One arginine dominated this site: it sat on a helix of the target, and two acidic side chains of the modelled binder paired with its positive charge at once. The target was ornithine carbamoyltransferase from Bartonella, possibly a single domain of it, and the binder was an antibody Fv. Both the structures and the verdicts below were computed; nobody measured binding in a laboratory.

Target sequence: MQLGYSETIADTARVLSRFVDIVILRTTKHQRMLELAQYAQIPVINALTDDTHPCQILADILTYEEHRGPITGKILAWLGDGNNVLHSLIEAAALFGFHLHVATPKGSEPQEQFLHWARERGAYLTLTHKSSKSSSRC

Starting design: VH: EVQLQQFGAELVKPGASVKISCKASGYTFTDYYMDWVKQSHGKSLEWIGDIDPDNGETVYNQKFKGKATLTVDKSSSTAYMELRSLTSEDTAIYYCARDIHMSLDHWGQGTSVTVSS VL: DIVMTQSPSSLSVSAGEKVTMSCKSSQSLVLGDFPFPFVAWYQQKPGQPPKLLISGFLRRQSGVPDRFTGSGSGTDFTLTISSVQAEDLAVYYCQNLDVDNTTFGAGTKLELK

Folding the sequences together gives this model.
Amino acid sequence: MQLGYSETIADTARVLSRFVDIVILRTTKHQRMLELAQYAQIPVINALTDDTHPCQILADILTYEEHRGPITGKILAWLGDGNNVLHSLIEAAALFGFHLHVATPKGSEPQEQFLHWARERGAYLTLTHKSSKSSSRC
Amino acid sequence: EVQLQQFGAELVKPGASVKISCKASGYTFTDYYMDWVKQSHGKSLEWIGDIDPDNGETVYNQKFKGKATLTVDKSSSTAYMELRSLTSEDTAIYYCARDIHMSLDHWGQGTSVTVSS
Amino acid sequence: DIVMTQSPSSLSVSAGEKVTMSCKSSQSLVLGDFPFPFVAWYQQKPGQPPKLLISGFLRRQSGVPDRFTGSGSGTDFTLTISSVQAEDLAVYYCQNLDVDNTTFGAGTKLELK
Repeated sequence: MQLGYSETIADTARVLSRFVDIVILRTTKHQRMLELAQYAQIPVINALTDDTHPCQILADILTYEEHRGPITGKILAWLGDGNNVLHSLIEAAALFGFHLHVATPKGSEPQEQFLHWARERGAYLTLTHKSSKSSSRC
Repeated sequence: EVQLQQFGAELVKPGASVKISCKASGYTFTDYYMDWVKQSHGKSLEWIGDIDPDNGETVYNQKFKGKATLTVDKSSSTAYMELRSLTSEDTAIYYCARDIHMSLDHWGQGTSVTVSS
Repeated sequence: DIVMTQSPSSLSVSAGEKVTMSCKSSQSLVLGDFPFPFVAWYQQKPGQPPKLLISGFLRRQSGVPDRFTGSGSGTDFTLTISSVQAEDLAVYYCQNLDVDNTTFGAGTKLELK
């Protein structure tokens, strides 16, 4: 039994469930994603597969609003490599008025043009990455 | 319009128990954790624990395990804290506070508990 | 438990001055390999309960004046008041946002000359 390993995933899920309203996870470690989703008390969306599309993420947001109320003012966390789905979420943060916290590995950060576009429209975005906390807030 | 109503004072004897209340209004009671915080005169804030009003699950500061018991009554939107085996060290102001994303965004006015012979 | 150490314990300044107060955690505030800004700041005026100023993610709460700014990462966090006003007389507390045992600093008392 890997007590430390399993307890670490459960601890992560408990922390995320208390800090944010939705987690969007892009990871190649499928078993860790399943364990996180099992322990989390908030929606966990897998953004890894080729079937994950910007339209699917928007549909998931609409489903959240049907069951949990407006997404305006809520906190979403993205964990994993940046991609076009992340860029669509950054744009959606401006359009729907939710806070997006973006945690990516160094070198996989979202493109500045999307951050700039969203921030000009009032989006509240915070960024961090593994090697150091991002300081790029203009 | 979010309000957490606490009553102002309790005078109790050593060794007794006290149960203090926190009535919530202006929001959906079961959507937010409720936290309890102790403040002794001239001292900082100490977190006692929290309760999820939806399912009654609690987390306690180790220091207060066995001292405090947190409960809720969903039908009246009221949170309770019972303090047992009171001593002079329990004399303090006790706050309830609404918890959103781990931050305490609304606080009751506090209940002053005085433990005296 | 994570200890939150605030400094200075008190400040005495003139209205209009810039004030900076420090909060240092005994452990880096992270989730896994990612630093998250897991600190909140509260203002407590005499005879009142604490009031949330800055929530996690360094977010200023609605109704809090723009002169209040939270910053910092890792173990070092700062609350800045850009131009102190008379109504800012209070004790300021930082909070570690640990889901298992959230802790508060001892406070920084702000006085006006």

Binder residues carry the prefix H: (heavy chain) or L: (light chain), and target residues carry none. Numbering runs sequentially along each chain, not by an antibody scheme.

The arginine was Arg18, held by salt bridges from H:Asp50 and H:Asp99 and covered by H:Tyr33 and H:Met102. Beside it, H:His101 lay against Phe19 and Ile75. The light chain covered the rest: L:Phe34 in its first loop reached Ala103, Thr104 and Lys130, while L:Phe57 and L:Arg59 in its second loop lay near His99.

### Candidate 1: L:p.Gly32Leu and L:p.Arg59Ile

With these two mutations, the modelled interface improved, and the candidate became the best design so far. L:Gly32, in the first loop, had made no steady contact; L:Leu32 packed on Thr12, Arg32 and Leu79. In the second loop, L:Arg59 had rested on His99 and Tyr124, and L:Ile59 kept both while adding Ile75. More nonpolar contact probably helped, although the binder also shifted its pose, and the two mutations were not separated.

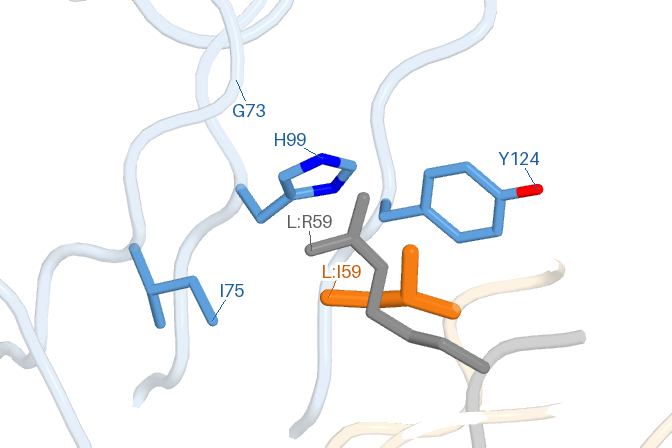
L:p.Arg59Ile beside target residues Ile75, His99 and Tyr124, with the old side chain in gray, the new one in orange and the target in blue. Each close-up shows one of several predicted models, with close polar atoms joined by dashes; a bond that most other predictions lack is treated as absent in the text.

### Candidate 2: L:p.Phe34Thr and L:p.Val99Ser

This pair was predicted to weaken binding severely, so neither mutation was kept. L:Phe34 had packed on Leu79, Ala103, Thr104, Pro105 and Lys130; L:Val99, in the third loop, had packed on Val15, and its backbone had hydrogen-bonded to Arg14. The model could not place the new complex reliably, so its contacts cannot be described. Replacing two nonpolar side chains with small polar ones may have cost too much packing.

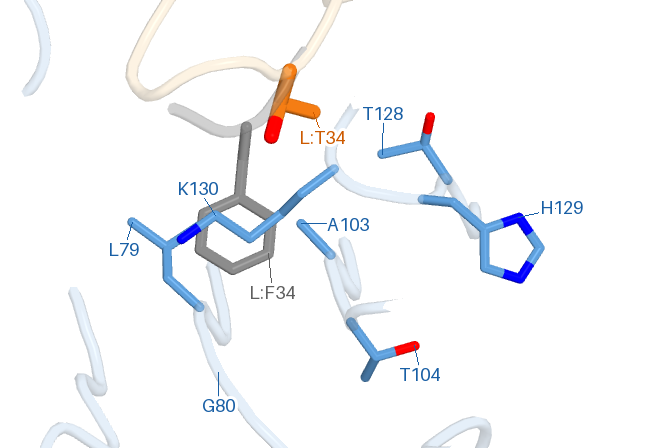
L:p.Phe34Thr near target residues Leu79, Ala103, Thr104 and Lys130.

### Candidate 3: L:p.Pro35Glu and L:p.Phe57Tyr

The modelled interface stayed about level, and the best design so far was left unchanged. L:Pro35 had a backbone hydrogen bond to Thr128 and packed on His129 and Lys130. L:Glu35 gave up that packing, but its backbone kept Thr128 and added hydrogen bonds to His101 and His129. L:Tyr57 retained only Thr126 from a set that had included Phe19, Val20, Ile75 and His101. Perhaps the gains at one position offset the losses at the other.

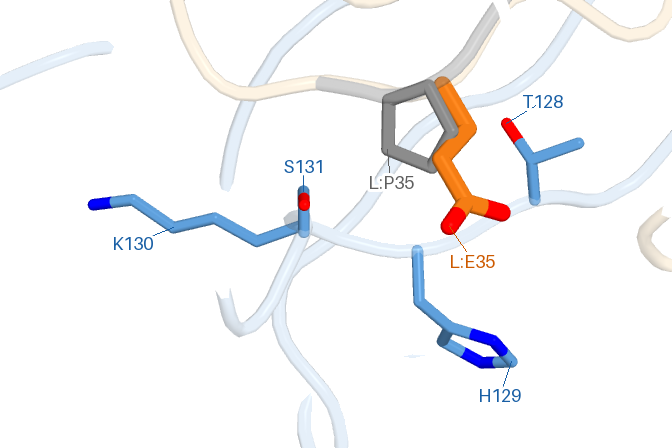
L:p.Pro35Glu beside target residues Thr128, His129, Lys130 and Ser131.

### Candidate 4: L:p.Asp33Arg and L:p.Phe34Gly

Together, these neighbouring mutations in the first loop were predicted to impair binding drastically, and both were dropped. L:Asp33 had formed a salt bridge with Arg32, and L:Phe34 had supplied the broad packing described above. No dependable pose emerged for the new pair. A likely reason is that L:Arg33 put a positive charge where a negative one had met an arginine, while L:Gly34 had no side chain to pack.

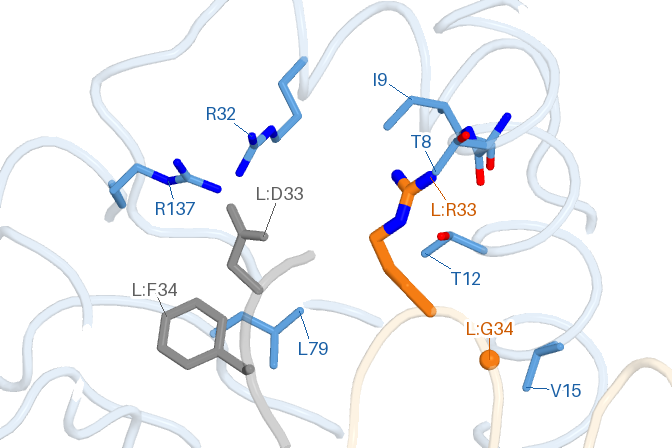
L:p.Phe34Gly and L:p.Asp33Arg, laid onto the earlier design's pose, with target residues Arg32, Leu79 and Arg137 among those drawn.

### Candidate 5: L:p.Phe34Tyr and L:p.Asp100Tyr

These mutations were predicted to strengthen binding, and both were carried forward in a new best design so far. L:Tyr34 still packed on Ala103, Thr104 and Lys130, though no longer on Leu79 or Pro105. In the third loop, L:Asp100 had made only marginal contact with Arg14, whereas L:Tyr100 packed on Tyr5. Keeping one aromatic ring and adding another plausibly helped, but the pair does not show which mutation mattered.

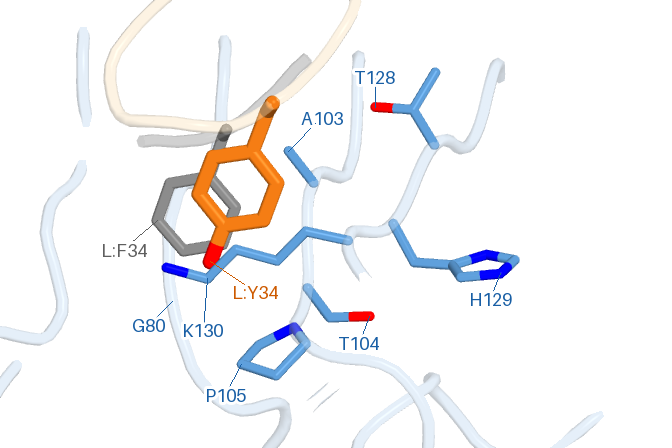
L:p.Phe34Tyr with target residues Ala103, Thr104, Pro105 and Lys130.

### Candidate 6: H:p.Asp50Gln and L:p.Val99Thr

The pair was predicted to destabilize the complex, and the best design so far stood. H:Asp50, in the second heavy-chain loop, had made a salt bridge with Arg18; H:Gln50 managed a hydrogen bond. L:Val99 had packed on Val15, but L:Thr99 made only slight contact with Val15 and Arg18. New contacts from L:Arg60 to Tyr124 did not make up the difference. Losing a negative charge opposite Arg18 is one plausible cause.

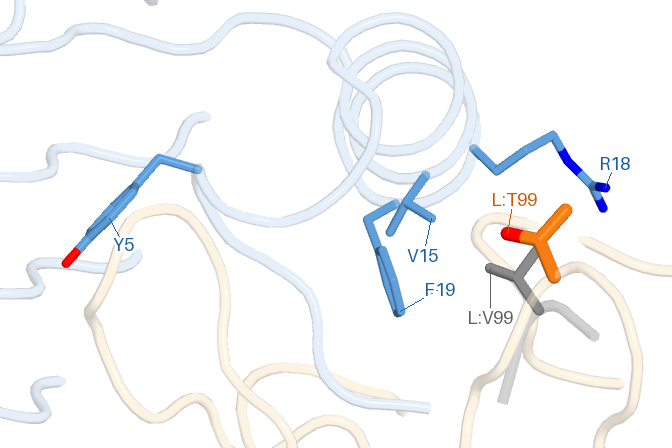
L:p.Val99Thr near target residues Tyr5, Val15, Arg18 and Phe19.

### Candidate 7: L:p.Ile59Ser and L:p.Tyr100Gln

Here the modelled interface deteriorated, so both positions kept their earlier residues. L:Ile59 had packed on Ile75 and His99; L:Ser59 just grazed His99. L:Gln100 lost the contact with Tyr5 and found no steady replacement. The small, polar serine was probably a poor substitute beside Ile75, though the loss at L:100 may have contributed.

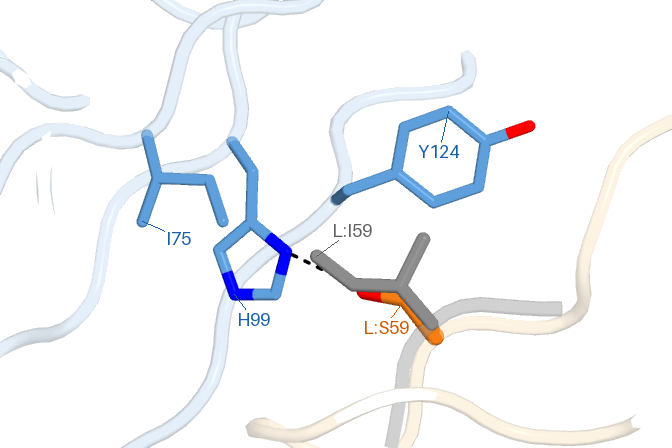
L:p.Ile59Ser beside target residues Ile75, His99 and Tyr124.

### Candidate 8: L:p.Leu29Pro and L:p.Ile59Met

This combination was predicted to weaken binding and was not adopted. Yet L:Leu29, in the first loop, had made no steady contact, and L:Pro29 packed on Tyr5. L:Met59 kept Ile75 and His99 and added Tyr124. On contacts alone the candidate should have gained, so they do not explain the result.

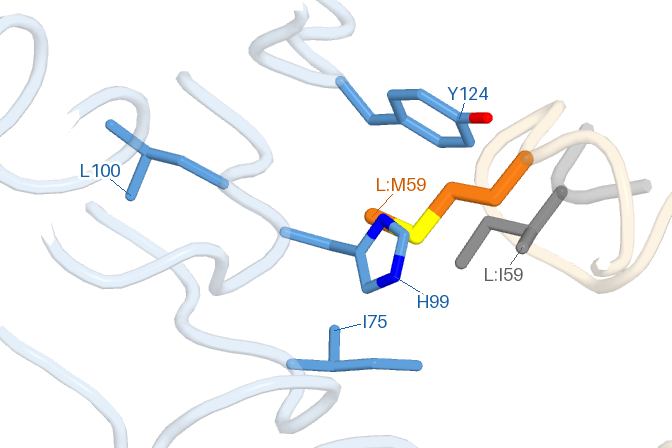
L:p.Ile59Met with target residues Ile75, His99, Leu100 and Tyr124.

### Candidate 9: L:p.Phe36Tyr and L:p.Ile59Ala

Binding was again predicted to be impaired, and neither mutation was retained. L:Phe36, in the first loop, had packed on Leu79 and His101; L:Tyr36 held only His101. L:Ala59 touched Tyr124 but lost Ile75 and His99. L:Tyr34 gained packing on Thr128, which was evidently not enough. The smaller alanine probably covered less of the nonpolar surface, but the change at L:36 could also have counted.

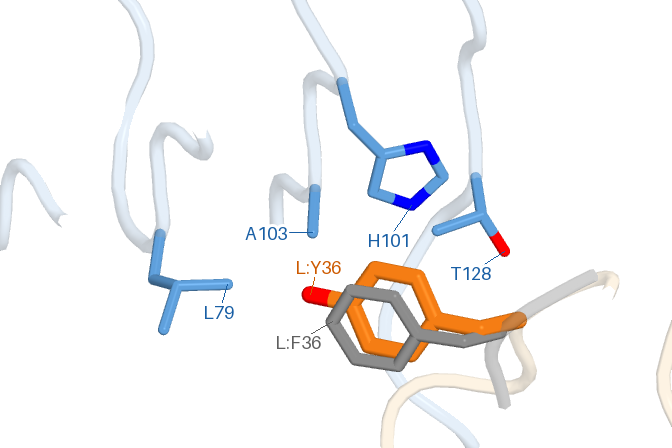
L:p.Phe36Tyr near target residues Leu79, His101, Ala103 and Thr128.

### Candidate 10: L:p.Tyr34Arg and L:p.Asp98Gly

The complex was predicted to be strongly destabilized, and both mutations were discarded. L:Tyr34 had packed on Ala103, Thr104 and Lys130, while L:Asp98, in the third loop, had no steady contact. The model gave no trustworthy placement for either replacement. An arginine at L:34 would have brought positive charge towards Lys130, a likely source of repulsion.

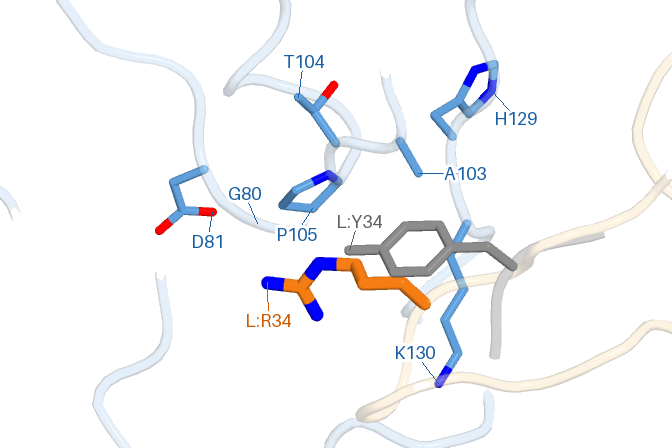
L:p.Tyr34Arg beside target residues Asp81, Ala103, Thr104 and Lys130.

### Candidate 11: H:p.Tyr33Trp and L:p.Tyr100Lys

The modelled interface was essentially unchanged, and the best design so far remained in place. H:Trp33, in the first heavy-chain loop, packed on Arg18 just as H:Tyr33 had. L:Lys100 lost the contact with Tyr5. One aromatic residue seemed able to replace another over Arg18, and the Tyr5 contact may have been worth little.

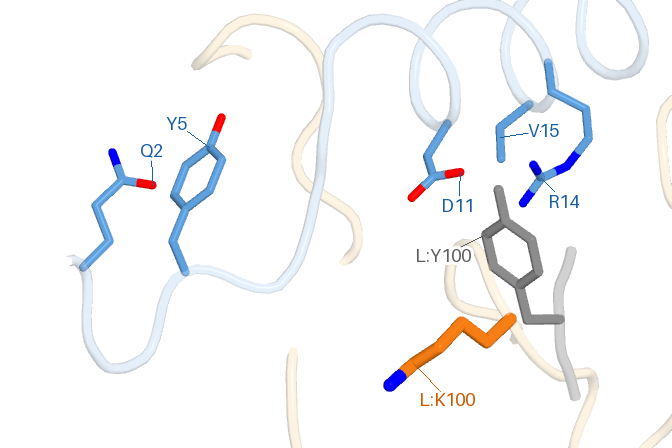
L:p.Tyr100Lys with target residues Gln2, Tyr5, Asp11 and Arg14.

### Candidate 12: L:p.Leu32Asn and L:p.Phe38Pro

A large predicted loss of binding followed from this pair, and neither mutation was kept. L:Asn32 held Thr12 but not Leu79, and L:Phe36 also lost Leu79. L:Pro38, at the far end of the first loop, still packed on Phe19, as L:Phe38 had. Polar asparagine probably suited Leu79 less well than leucine, but these modest contact changes do not fully account for so large a drop.

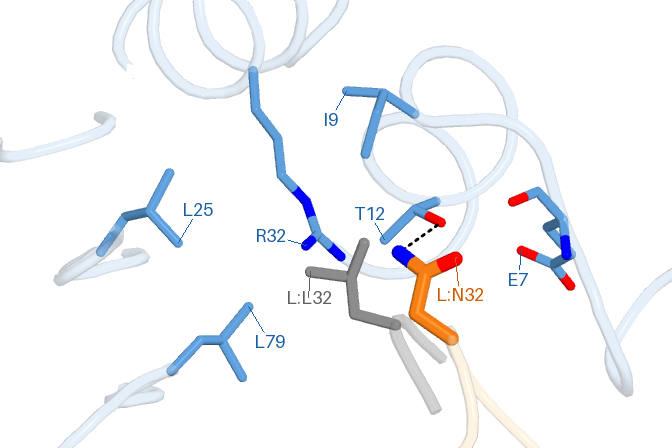
L:p.Leu32Asn near target residues Thr12, Leu25, Arg32 and Leu79.

### Candidate 13: H:p.Met102Gln and L:p.Ile59His

The pair was predicted to impair binding, leaving the best design so far as it was. In the third heavy-chain loop, H:Gln102 kept the packing of H:Met102 on Arg18 and Phe19 and added a hydrogen bond to Arg18. L:His59 moved to Tyr124 and lost Ile75 and His99. The side chain of L:Tyr34 also gained a hydrogen bond to the backbone of Gly80. The lost nonpolar contact at L:59 was the likelier problem, though this was not tested alone.

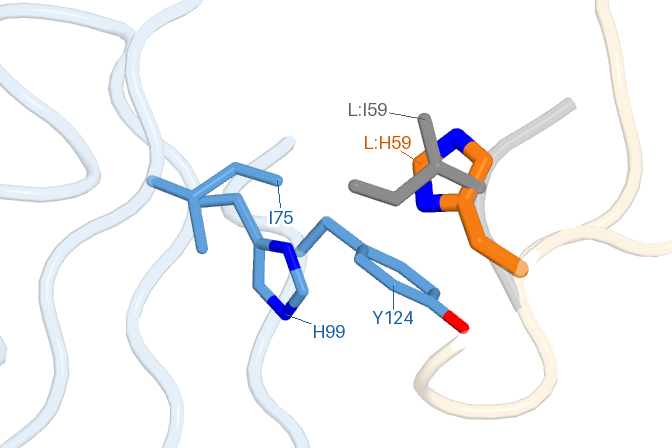
L:p.Ile59His beside target residues Ile75, His99 and Tyr124.

### Candidate 14: H:p.Tyr33His and L:p.Phe57Pro

With these mutations the modelled interface deteriorated, and both were set aside. H:His33 still packed on Arg18. L:Pro57 kept Phe19, Ile75 and His101 and made a backbone hydrogen bond to Thr126, but lost Val20. The pose shifted as well: L:Leu31 exchanged Val15 for Leu79, and L:Pro35 lost its backbone hydrogen bond to Thr128. With so much moving together, no single cause could be picked out.

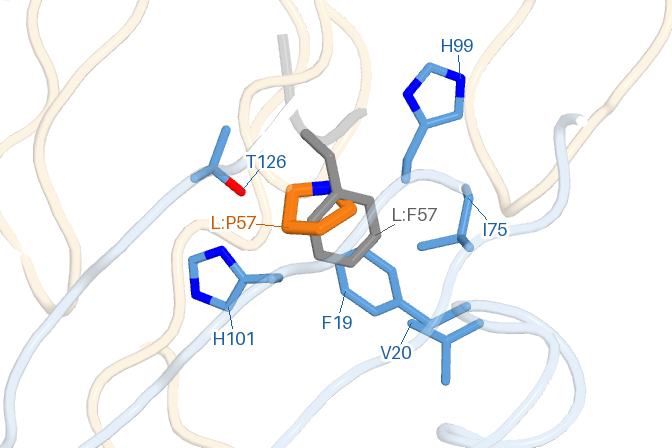
L:p.Phe57Pro with target residues Phe19, Val20, Ile75 and Thr126.

### Candidate 15: L:p.Pro35Glu and L:p.Leu97Pro

This pair was predicted to improve binding, and both mutations entered the best design so far. As in Candidate 3, the backbone of L:Glu35 hydrogen-bonded to His101, Thr128 and His129. L:Pro97, in the third loop, packed on Phe19 as L:Leu97 had. Nearby, L:Val30 packed on Ser131, and L:Asp33 formed a backbone hydrogen bond with it. The extra hydrogen bonds may have helped, but L:p.Pro35Glu had made no clear difference alongside L:p.Phe57Tyr, so its own effect remained uncertain.

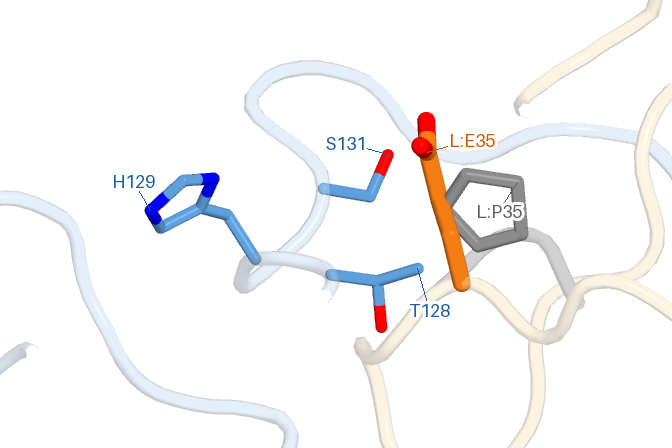
L:p.Pro35Glu beside target residues Thr128, His129 and Ser131.

### The final design and what this target wanted

Candidate 15 was the best overall, predicted to bind far better than the starting design. It carried L:p.Gly32Leu, L:p.Arg59Ile, L:p.Phe34Tyr, L:p.Asp100Tyr, L:p.Pro35Glu and L:p.Leu97Pro.

Final design: VH: EVQLQQFGAELVKPGASVKISCKASGYTFTDYYMDWVKQSHGKSLEWIGDIDPDNGETVYNQKFKGKATLTVDKSSSTAYMELRSLTSEDTAIYYCARDIHMSLDHWGQGTSVTVSS VL: DIVMTQSPSSLSVSAGEKVTMSCKSSQSLVLLDYEFPFVAWYQQKPGQPPKLLISGFLIRQSGVPDRFTGSGSGTDFTLTISSVQAEDLAVYYCQNPDVYNTTFGAGTKLELK

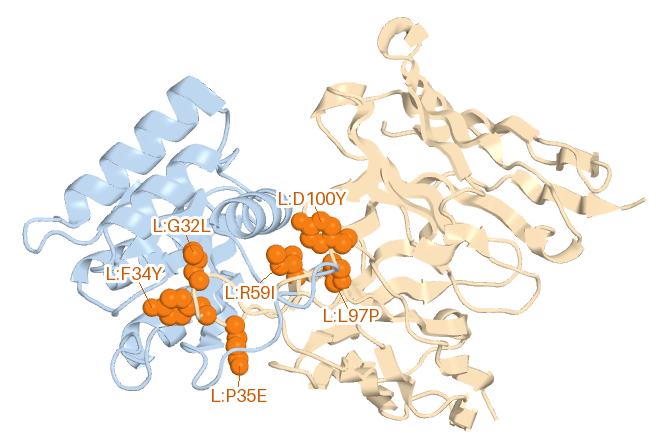
The whole final complex, with the target in pale blue, the binder in pale orange and the side chains that differ from the start as orange spheres.

The predictions favored negative charge opposite Arg18, supplied by H:Asp50 and H:Asp99, with an aromatic residue at H:33 beside them. Neutral glutamine at H:50 appeared only in a losing pair, so that lesson is suggestive; H:Asp99 was never varied.

The clearest pattern lay at L:34. Phenylalanine and tyrosine worked there, while threonine, glycine and arginine each appeared in a candidate that fared far worse, always with a second mutation. An aromatic ring was the safest choice over Ala103, Thr104 and Lys130. At L:59, isoleucine was favored beside Ile75 and His99: serine, alanine, histidine and even methionine all came in losing pairs. Leucine at L:32 and valine at L:99 fitted the same preference for nonpolar side chains, again without isolated tests.

At L:35, the useful contacts came from the backbone, so the glutamate side chain should not be credited with them. L:100 looked more tolerant, since lysine there cost nothing clear alongside H:p.Tyr33Trp. The predictions advised against positive charge at L:33 or L:34, near Arg32 and Lys130, and against small or polar replacements where the light chain covered nonpolar surface.